The target is a DUF861 domain-containing protein from Arthrobacter.

Target sequence: MSAVESAGVDSRTNLTAGRGRDIAAVQLDHHPVAPAQNGGGAPTTGVQPLGWLADTELGVWELSAGTMYDVEVDEVFVVTAGRGLLIIEALPELPEQRTELYPGVVVRLSEGMRTTWIITEALRKFYVLPRAPRVTTENPGVES

Starting binder sequence: VSDREYRSLERMLRILQEEKFELGYDPPPYNPEAETEVAGEWFTNRELKFMIRAAQVRLSQMRRERQ

Predicted starting complex, target first:
């Protein structure tokens, strides 16, 4: 155990069975979204995985105020802080969806949904999504 | 962690984000098996999402190590 990661720090990374975690206390460093994803306000995101339950990854994600475009993966999340609007672009079998985001809202995202996140107060969510699939093995790049 | 290592990972994060967004915006219908090439290797939208997340986590660790 390094001195930098002594007592208290480990409780902020992975959930330990039987131990509670304050989502608001999870520290998230932010990075800019890609230029093509910036719909205004130059928003930034941060993420901290908190471990796994069965074949799912659990974690905390945050998006600063502004507008972000994204293409989603399968996910369920609950908003724990912040405020905004989530627009999901219409698909052949699904009309456009608009969902106001505020603490307590639960949303299910399906892979391939094209989204616009219009955030007025930095939005924090607790998410559940499938664990990383295996990448090409002959010349593996970054694996999760 | 050197500045060069940090900036290299930042560039990789940017590249992954751009490739993922472009792949997902390909003409419909969405195909979860569709891949895009990054540095001679092929990745799906899901794989890029996970790599982006890993890169962000590692950048955060590096930032803290430099302080």
């Amino acid at each position: 155990m390094s001195a930098v990661e002594s007592a208290g720090v480990d409780s902020r990374t992975n959930l330990t069975a039987g131990r509670g975690r304050d989502i608001a206390a999870v520290q998230l460093d932010h990075h800019p979204v890609a230029p093509a994803q910036n719909g205004g306000g130059a928003p930034t995101t941060g993420v901290q995985p908190l471990g796994w339950l069965a074949d799912t990854e659990l974690g905390v994600w945050e998006l600063s105020a502004g507008t972000m475009y994204d293409v989603e993966v399968d996910e369920v999340f609950v908003v724990t802080a912040g405020r905004g609007l989530l627009i999901i672009e219409a698909l052949p079998e699904l009309p456009e969806q608009r969902t106001e985001l505020y603490p307590g809202v639960v949303v299910r995202l399906s892979e391939g949904m094209r989204t616009t996140w219009i955030i007025t107060e930095a939005l924090r969510k607790f998410y559940v999504l499938p664990r990383a699939p295996r990448v090409t093995t002959e010349n593996p790049g970054v694996e999760s | 962690v050197s500045d060069r290592e940090y900036r290299s990972l930042e560039r990789m994060l940017r590249i992954l984000q751009e490739e993922k967004f472009e792949l997902g915006y390909d003409p419909p219908p969405y195909n979860p098996e569709a891949e895009t090439e990054v540095a001679g290797e092929w990745f799906t939208n899901r794989e890029l999402k996970f790599m982006i997340r890993a890169a962000q986590v590692r950048l955060s660790q590096m930032r803290r190590e430099r302080q």

All structures and binding outcomes here are computer predictions, not measurements.

## Trial 1: K20T/F21I/R63K

In the binder's first helix, Lys20 forms a salt bridge with target Asp70 and a hydrogen bond to the Val71 backbone, while Phe21 rests against target Ala36, Gln37, Tyr69 and Asp70. In its second helix, Arg63 lies against target Asp29 and hydrogen-bonds to His31.

With K20T/F21I/R63K, predicted binding comes out much weaker than for the running best, the starting design. No reliable binding arrangement emerges. Losing both a charge pair and a broad aromatic surface could be costly, but the three swaps cannot be separated here.

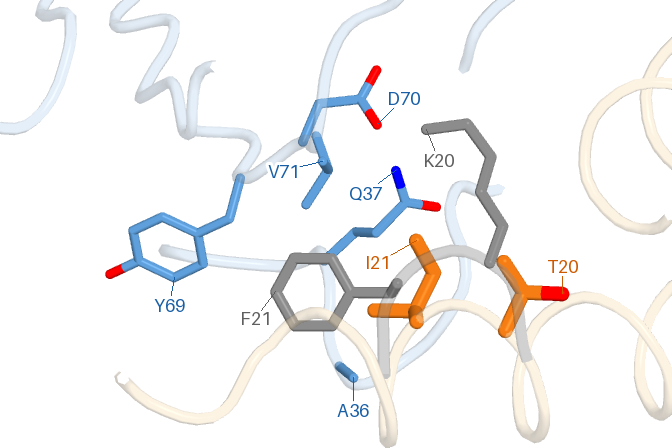
F21I and K20T near target Ala36, Gln37, Tyr69, Asp70 and Val71, with old side chains gray, new ones orange and target residues blue. These views use one predicted model apiece and draw its polar contacts as dashes; the discussion ignores those that don't recur across predictions.

## Trial 2: R63K

This trial changes only binder Arg63, the partner of target Asp29 and His31.

R63K appears inconsequential for predicted binding and is not kept. Lys63 forms a salt bridge with Asp29 but lacks the bond to His31. The binder also shifts, and its Arg46 stops packing against target Glu111. Either positive side chain seems to serve, which points to the other two swaps as the likely problem in trial 1.

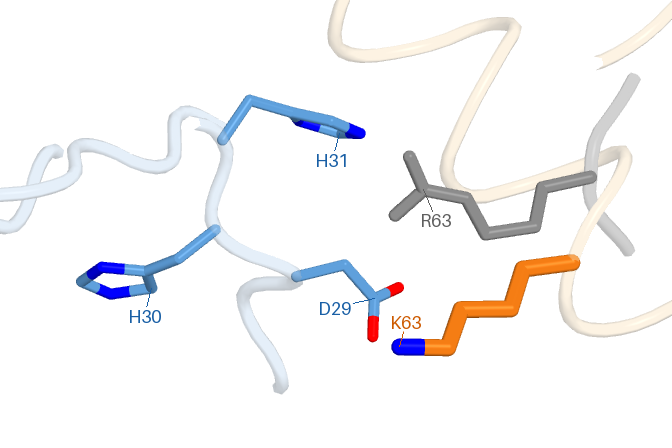
R63K beside target Asp29, His30 and His31.

## Trial 3: F43Y

Phe43, on the binder's second strand, has no lasting contact with the target. Tyrosine adds a hydroxyl to its ring.

The predicted effect of F43Y on binding, judged against the running best, is a reduction. The variant has no dependable placement on the target, and the contacts do not explain why.

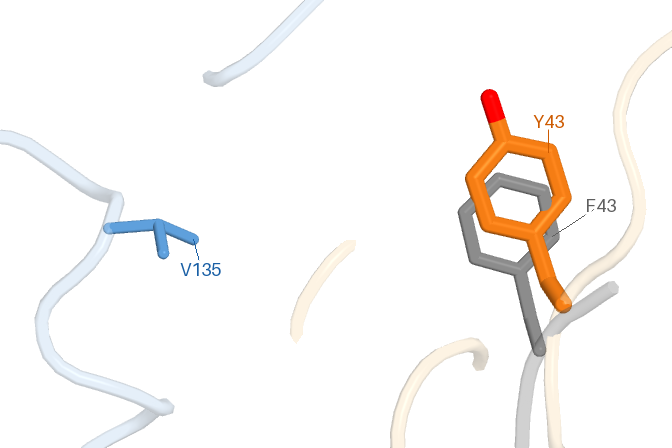
F43Y with target Val135.

## Trial 4: L59R

Here L59R is examined. Leu59, in the binder's second helix, packs against target His31.

Modelled binding is diminished by the swap, and no convincing complex forms. A long, charged side chain probably fits against the histidine ring less well than compact, nonpolar leucine.

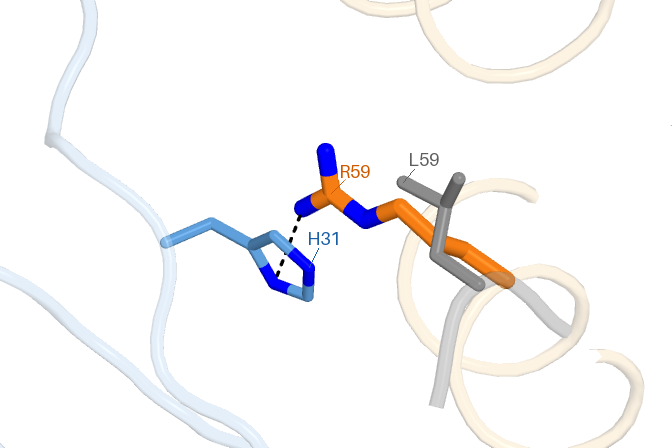
L59R beside target His31.

## Trial 5: L13E/F21L/L59I

Binder Leu13 and Leu59 both touch target His31, from the first and second helices respectively. Binder Phe21 covers the target patch around Ala36 and Tyr69.

The complex bearing L13E/F21L/L59I is predicted to be far looser than with the running best, and its geometry is uncertain. The swaps add a charge and alter the branching beside His31 while removing the ring at position 21. Any of these could spoil the fit.

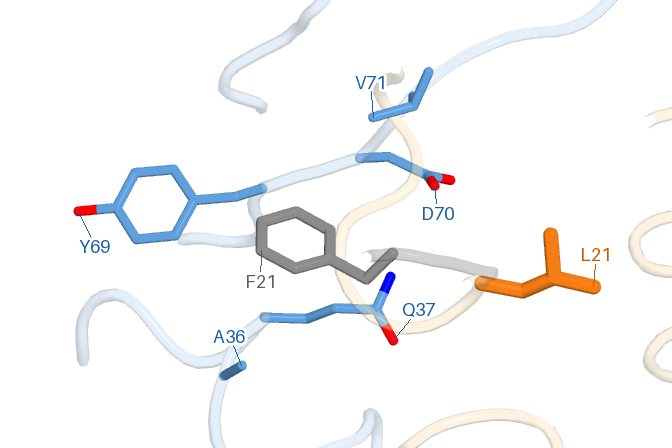
F21L, laid onto the earlier design's pose, with target Ala36, Gln37, Tyr69, Asp70 and Val71.

## Trial 6: L59F

Binder Leu59, which leans on target His31, now becomes a larger, aromatic residue.

With L59F, computed binding comes out much weaker than for the running best, and no clear pose is found. Since arginine also does poorly, this site seems to need leucine's size and shape. Hydrophobicity alone is not enough.

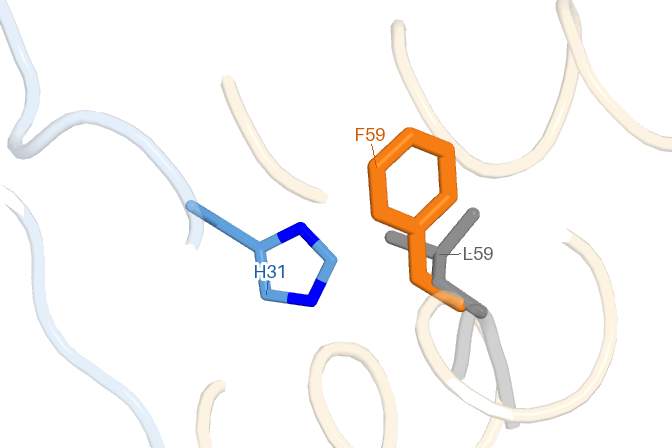
L59F beside target His31.

## Trial 7: P28L/E41I/K49L

Binder Pro28, in a loop, only grazes target Arg114, and Glu41, on the second strand, makes no consistent contact. Lys49, in the binder's second helix, packs against target Val73.

P28L/E41I/K49L appears detrimental to predicted binding, and the variant finds no settled position. Removing proline may loosen the loop, and replacing two charges with nonpolar groups may disturb the binder's surface, but no one swap can be blamed.

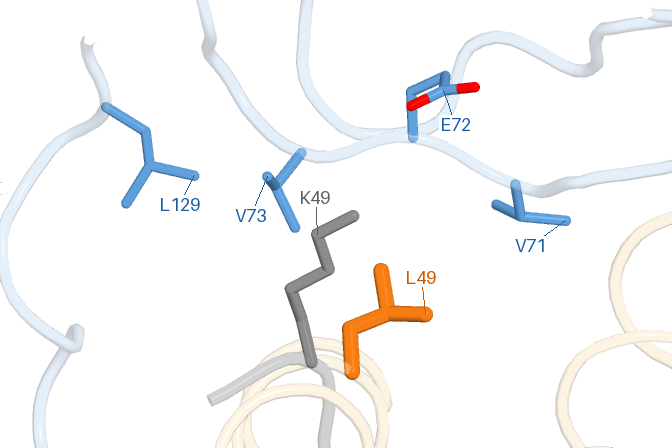
K49L near target Val71, Glu72, Val73 and Leu129.

## Trial 8: Q17R/W42L/N45I

Gln17, in the binder's first helix, hydrogen-bonds to the backbone of target Pro32, and Asn45, in its second helix, to that of target Glu72. Binder Trp42, on the second strand, has no regular partner on the target.

The predicted effect of Q17R/W42L/N45I, judged against the running best, is neutral, and the swaps are not kept. Arg17 bonds to target Thr45 and the backbones of His31 and Pro32, and packs against Val33. Ile45 only brushes target Val71 and Val73, while Leu42 stays uninvolved. Binder Glu47 and Phe50 lose target Pro133, and binder Arg63 loses its bond to His31. Gains and losses may cancel.

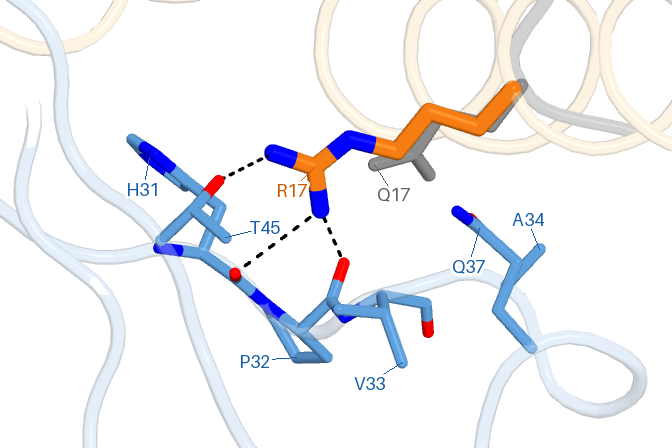
Q17R with target His31, Pro32, Val33, Ala34, Gln37 and Thr45.

## Trial 9: F21W/R46A/L59F

Here F21W/R46A/L59F is examined. Binder Phe21 sits on the target's Ala36 and Tyr69 patch, and binder Leu59 on His31. Arg46, in the binder's second helix, packs against target Val73 and forms a salt bridge with Glu111.

Predicted binding is sharply diminished, with no trustworthy pose. L59F alone causes a large drop, so this result says little about the bigger ring at position 21 or the missing charge at 46.

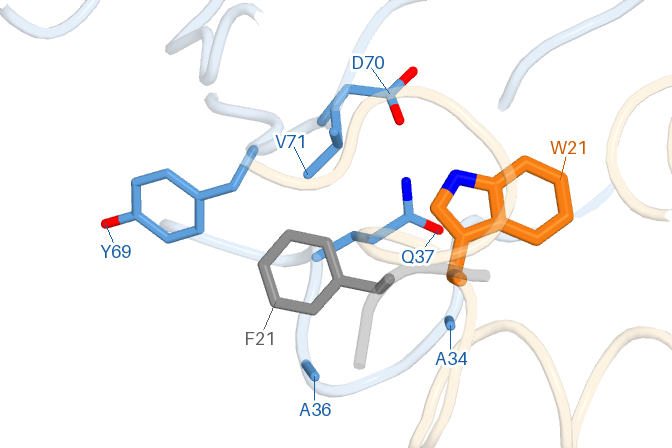
F21W, laid onto the earlier design's pose, with target Ala34, Ala36, Gln37, Tyr69, Asp70 and Val71.

## Trial 10: M51T/Q56A/R64A

All three swaps lie in the binder's second helix. Met51 has no persistent target contact. Gln56 hydrogen-bonds to both the backbone and side chain of target Thr45 and packs against Val47, while Arg64 forms a salt bridge with target Asp29.

The complex bearing M51T/Q56A/R64A is expected to be far looser than with the running best, and no stable placement emerges. Alanine side chains can make none of these polar interactions, a plausible cause, although each swap's share is unknown.

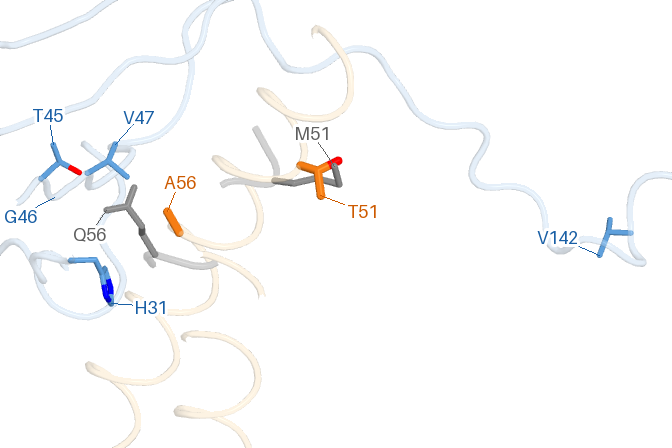
Q56A and M51T with target His31, Thr45, Gly46, Val47 and Val142.

## Trial 11: F21P

Binder Phe21, which spans target Ala36, Gln37, Tyr69 and Asp70, is now changed by itself.

With F21P, predicted binding comes out much weaker than for the running best, and the pose is unresolved. Proline removes the aromatic surface and lacks the backbone NH that a helix uses for hydrogen bonding. Lost packing and a distorted helix are both possible causes.

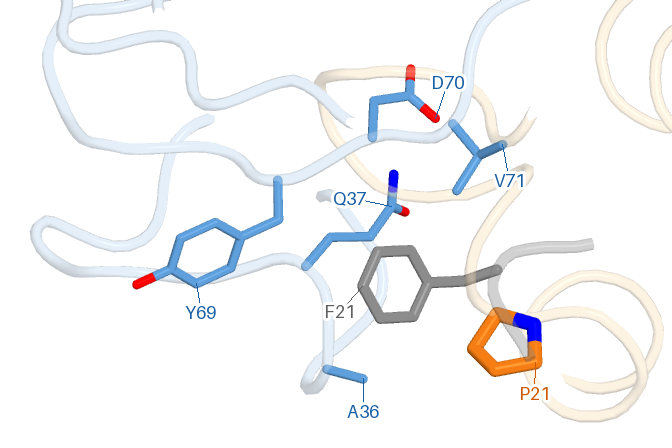
F21P, laid onto the earlier design's pose, with target Ala36, Gln37, Tyr69, Asp70 and Val71.

## Trial 12: F50H

Phe50, in the binder's second helix, packs against Ala132 and Pro133 in a target loop.

F50H appears beneficial to predicted binding, and this variant becomes the running best. His50 hydrogen-bonds to the backbone of target Pro130 and packs against Arg131 and Ala132. Histidine keeps a flat ring while adding nitrogens that can pair with backbone groups, which probably suits this site. The gain comes despite binder Arg53 losing contact with target Leu129 and binder Arg64 losing its salt bridge to Asp29.

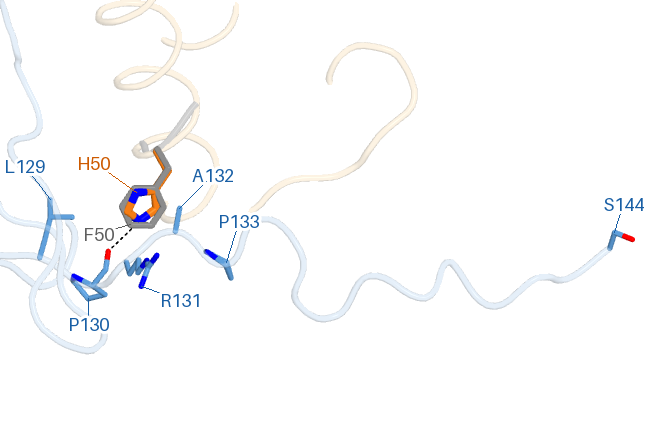
F50H with target Leu129, Pro130, Arg131, Ala132, Pro133 and Ser144.

## Trial 13: G24T

Gly24, near the end of the binder's first helix, lightly touches target Val71 and Arg114.

The computed effect of G24T on binding, judged against the running best, is a reduction. Thr24 packs against Val71 and bonds through its backbone to Arg114. Binder Tyr30 also reaches Val71, and binder Arg53 regains Leu129. However, the binder loses the packing of Phe21 on Asp70 and Tyr25 on Arg114, along with the Asn45 bond to Glu72. The branched side chain may crowd its neighbours away from their partners.

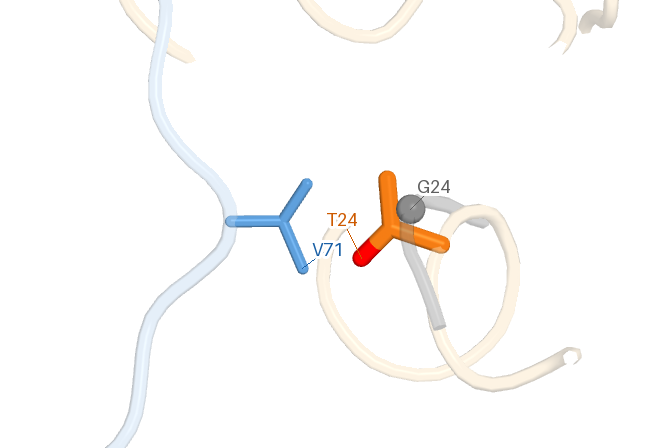
G24T beside target Val71.

## Trial 14: K20Y/D26N/Y30M

Here K20Y/D26N/Y30M is examined. Binder Lys20 pairs with target Asp70 and the Val71 backbone. In the loop after the binder's first helix, the Asp26 backbone bonds to target Arg114, while Tyr30 bonds to target Glu111 and packs against it and Gly112.

Modelled binding is greatly diminished. Tyr20 packs against Val71 and keeps the backbone bond, but cannot form the salt bridge. Asn26 hardly reaches Arg114, and Met30 disengages. Binder Gln17 and Asn45 also lose their bonds to the target backbone. New contacts, including a salt bridge from binder Lys49 to Asp70, apparently cannot replace this polar network.

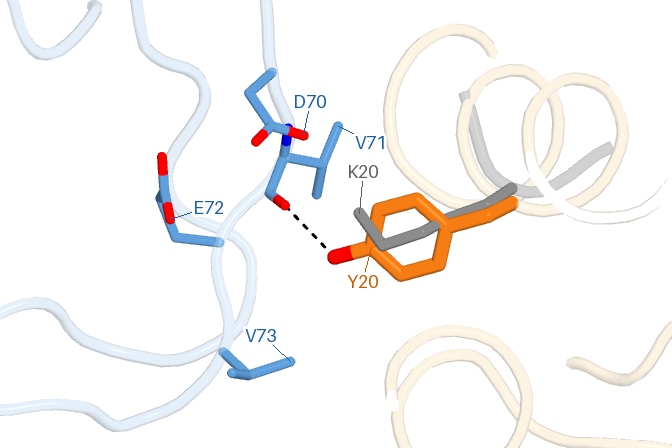
K20Y with target Asp70, Val71, Glu72 and Val73.

## Trial 15: Q56G

This swap removes the side chain of binder Gln56, which bonds to target Thr45 and lies against Val47.

The complex bearing Q56G is predicted to be far looser than with the running best, with no credible pose. This isolates position 56 as important and fits trial 10. The lost hydrogen bonds and packing probably matter, though glycine may also weaken the helix.

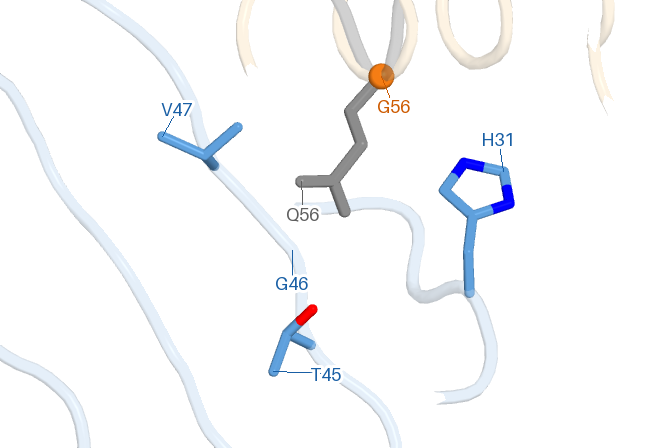
Q56G near target His31, Thr45, Gly46 and Val47.

## Trial 16: E10K/Y30E/Q56D

Glu10, in the binder's first helix, just brushes target His31. Binder Tyr30 engages target Glu111 and Gly112, and binder Gln56 engages Thr45 and Val47.

With E10K/Y30E/Q56D, expected binding comes out much weaker than for the running best. Lys10 and Glu30 hold no lasting contacts, and Asp56 rests against His31 instead of Thr45. The binder shifts, losing the Gln17 bond to target Pro32, the Asp26 bond to Arg114 and the Arg63 packing on Asp29. Glu30 may be repelled by Glu111, and aspartate is shorter than glutamine and lacks its hydrogen-bond donor. Either could contribute.

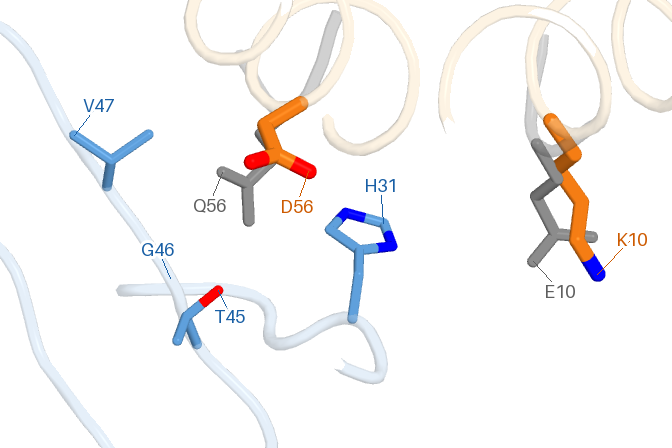
Q56D and E10K with target His31, Thr45, Gly46 and Val47.

## Trial 17: E10F/F21R/Q56V

Binder Glu10 lies at the edge of target His31, binder Phe21 covers the Ala36 and Tyr69 patch, and binder Gln56 bonds to Thr45.

E10F/F21R/Q56V appears strongly detrimental to predicted binding, and no well-defined complex results. Arginine puts a charge where a nonpolar ring packed, and valine's side chain cannot hydrogen-bond. This agrees with earlier losses at positions 21 and 56 without isolating either.

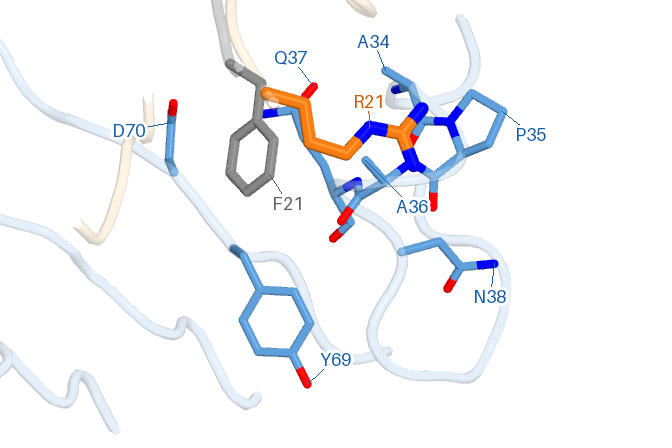
F21R, laid onto the earlier design's pose, with target Ala34, Pro35, Ala36, Gln37, Asn38, Tyr69 and Asp70.

## Trial 18: N45H

Asn45, early in the binder's second helix, hydrogen-bonds to the backbone of target Glu72.

The predicted effect of N45H on binding, judged against the running best, is an improvement, so it joins F50H in the new running best. His45 bonds to the backbone of target Val71 instead and packs against that residue, which binder Tyr30 now touches too. Histidine probably helps by combining a hydrogen bond with a packing surface, whereas the isoleucine of trial 8 could not bond and made little contact.

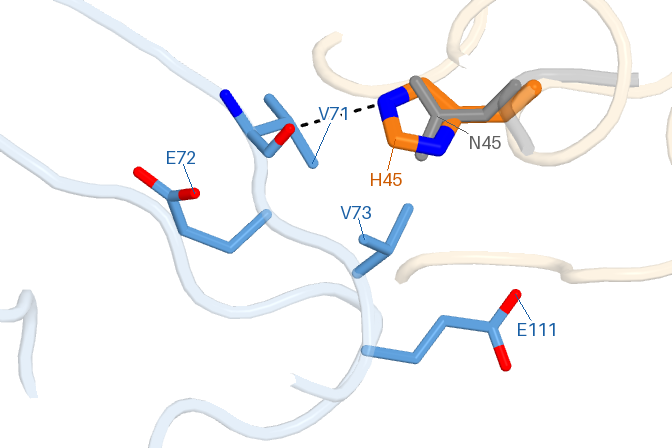
N45H with target Val71, Glu72, Val73 and Glu111.

## Trial 19: F43Y/V57G/Q61E

Here F43Y/V57G/Q61E is examined. Binder Phe43 has no sustained target contact. In the binder's second helix, Val57 packs against target Pro49, and Gln61 skims target Asp10.

Predicted binding is enhanced, and all three swaps enter the running best. Tyr43 remains uninvolved, Gly57 lightly touches target Val47, Gln48 and Pro49, and Glu61 grazes target Thr13 and Gln48. Elsewhere, binder Tyr6 bonds to target Asp29, binder Glu10 packs against His31, and binder His50 bonds to Glu57, while binder Ser60 stops packing on Asp29.

Removing valine's bulk may let the helix settle differently, but no swap can be credited individually. F43Y was unfavorable alone in the starting design, so its effect may depend on context or be outweighed here.

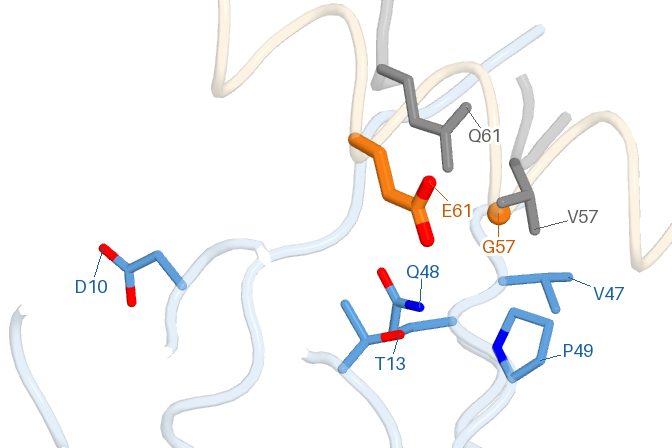
V57G and Q61E with target Asp10, Thr13, Val47, Gln48 and Pro49.

## What the target wants

The best design overall carries F43Y/N45H/F50H/V57G/Q61E. It has a confidently modelled interface and is predicted to bind far better than the start.

Final binder sequence: VSDREYRSLERMLRILQEEKFELGYDPPPYNPEAETEVAGEWYTHRELKHMIRAAQGRLSEMRRERQ

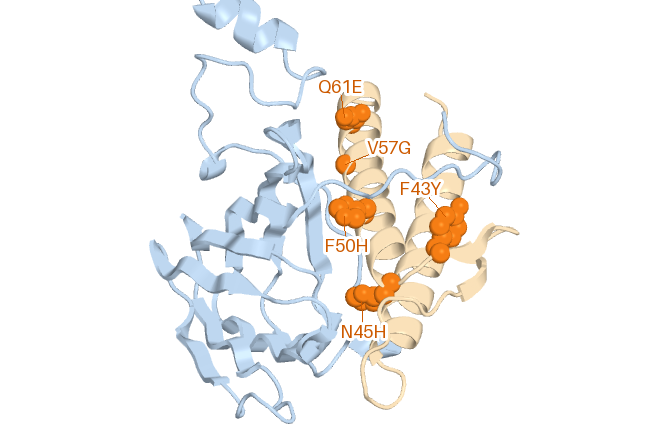
The whole final complex, with the target pale blue, the binder pale orange and side chains that differ from the start as orange spheres.

The predictions favor small rings that can both pack and hydrogen-bond at binder positions 45 and 50, where histidines meet the target backbone at Val71 and Pro130. They also favor keeping Gln56 for target Thr45, Leu59 for target His31, and room at position 24. Binder Phe21 on the Ala36 and Tyr69 patch looks worth preserving, though only proline was tried there alone.

Around these sites, the favored design offers positive side chains to the target's acids: Lys20 to Asp70, Arg46 to Glu111, Arg53 to Glu57 and Arg63 to Asp29, where lysine does about as well. Binder Tyr25 and Tyr30 add packing and hydrogen bonds at target Arg114 and Glu111. Apart from position 63, the support for these comes from modelled contacts or combined swaps.

The predictions argue against bulkier residues at binder position 59, proline at 21, threonine at 24, removing the amide at 56, and changes that strip several polar contacts at once.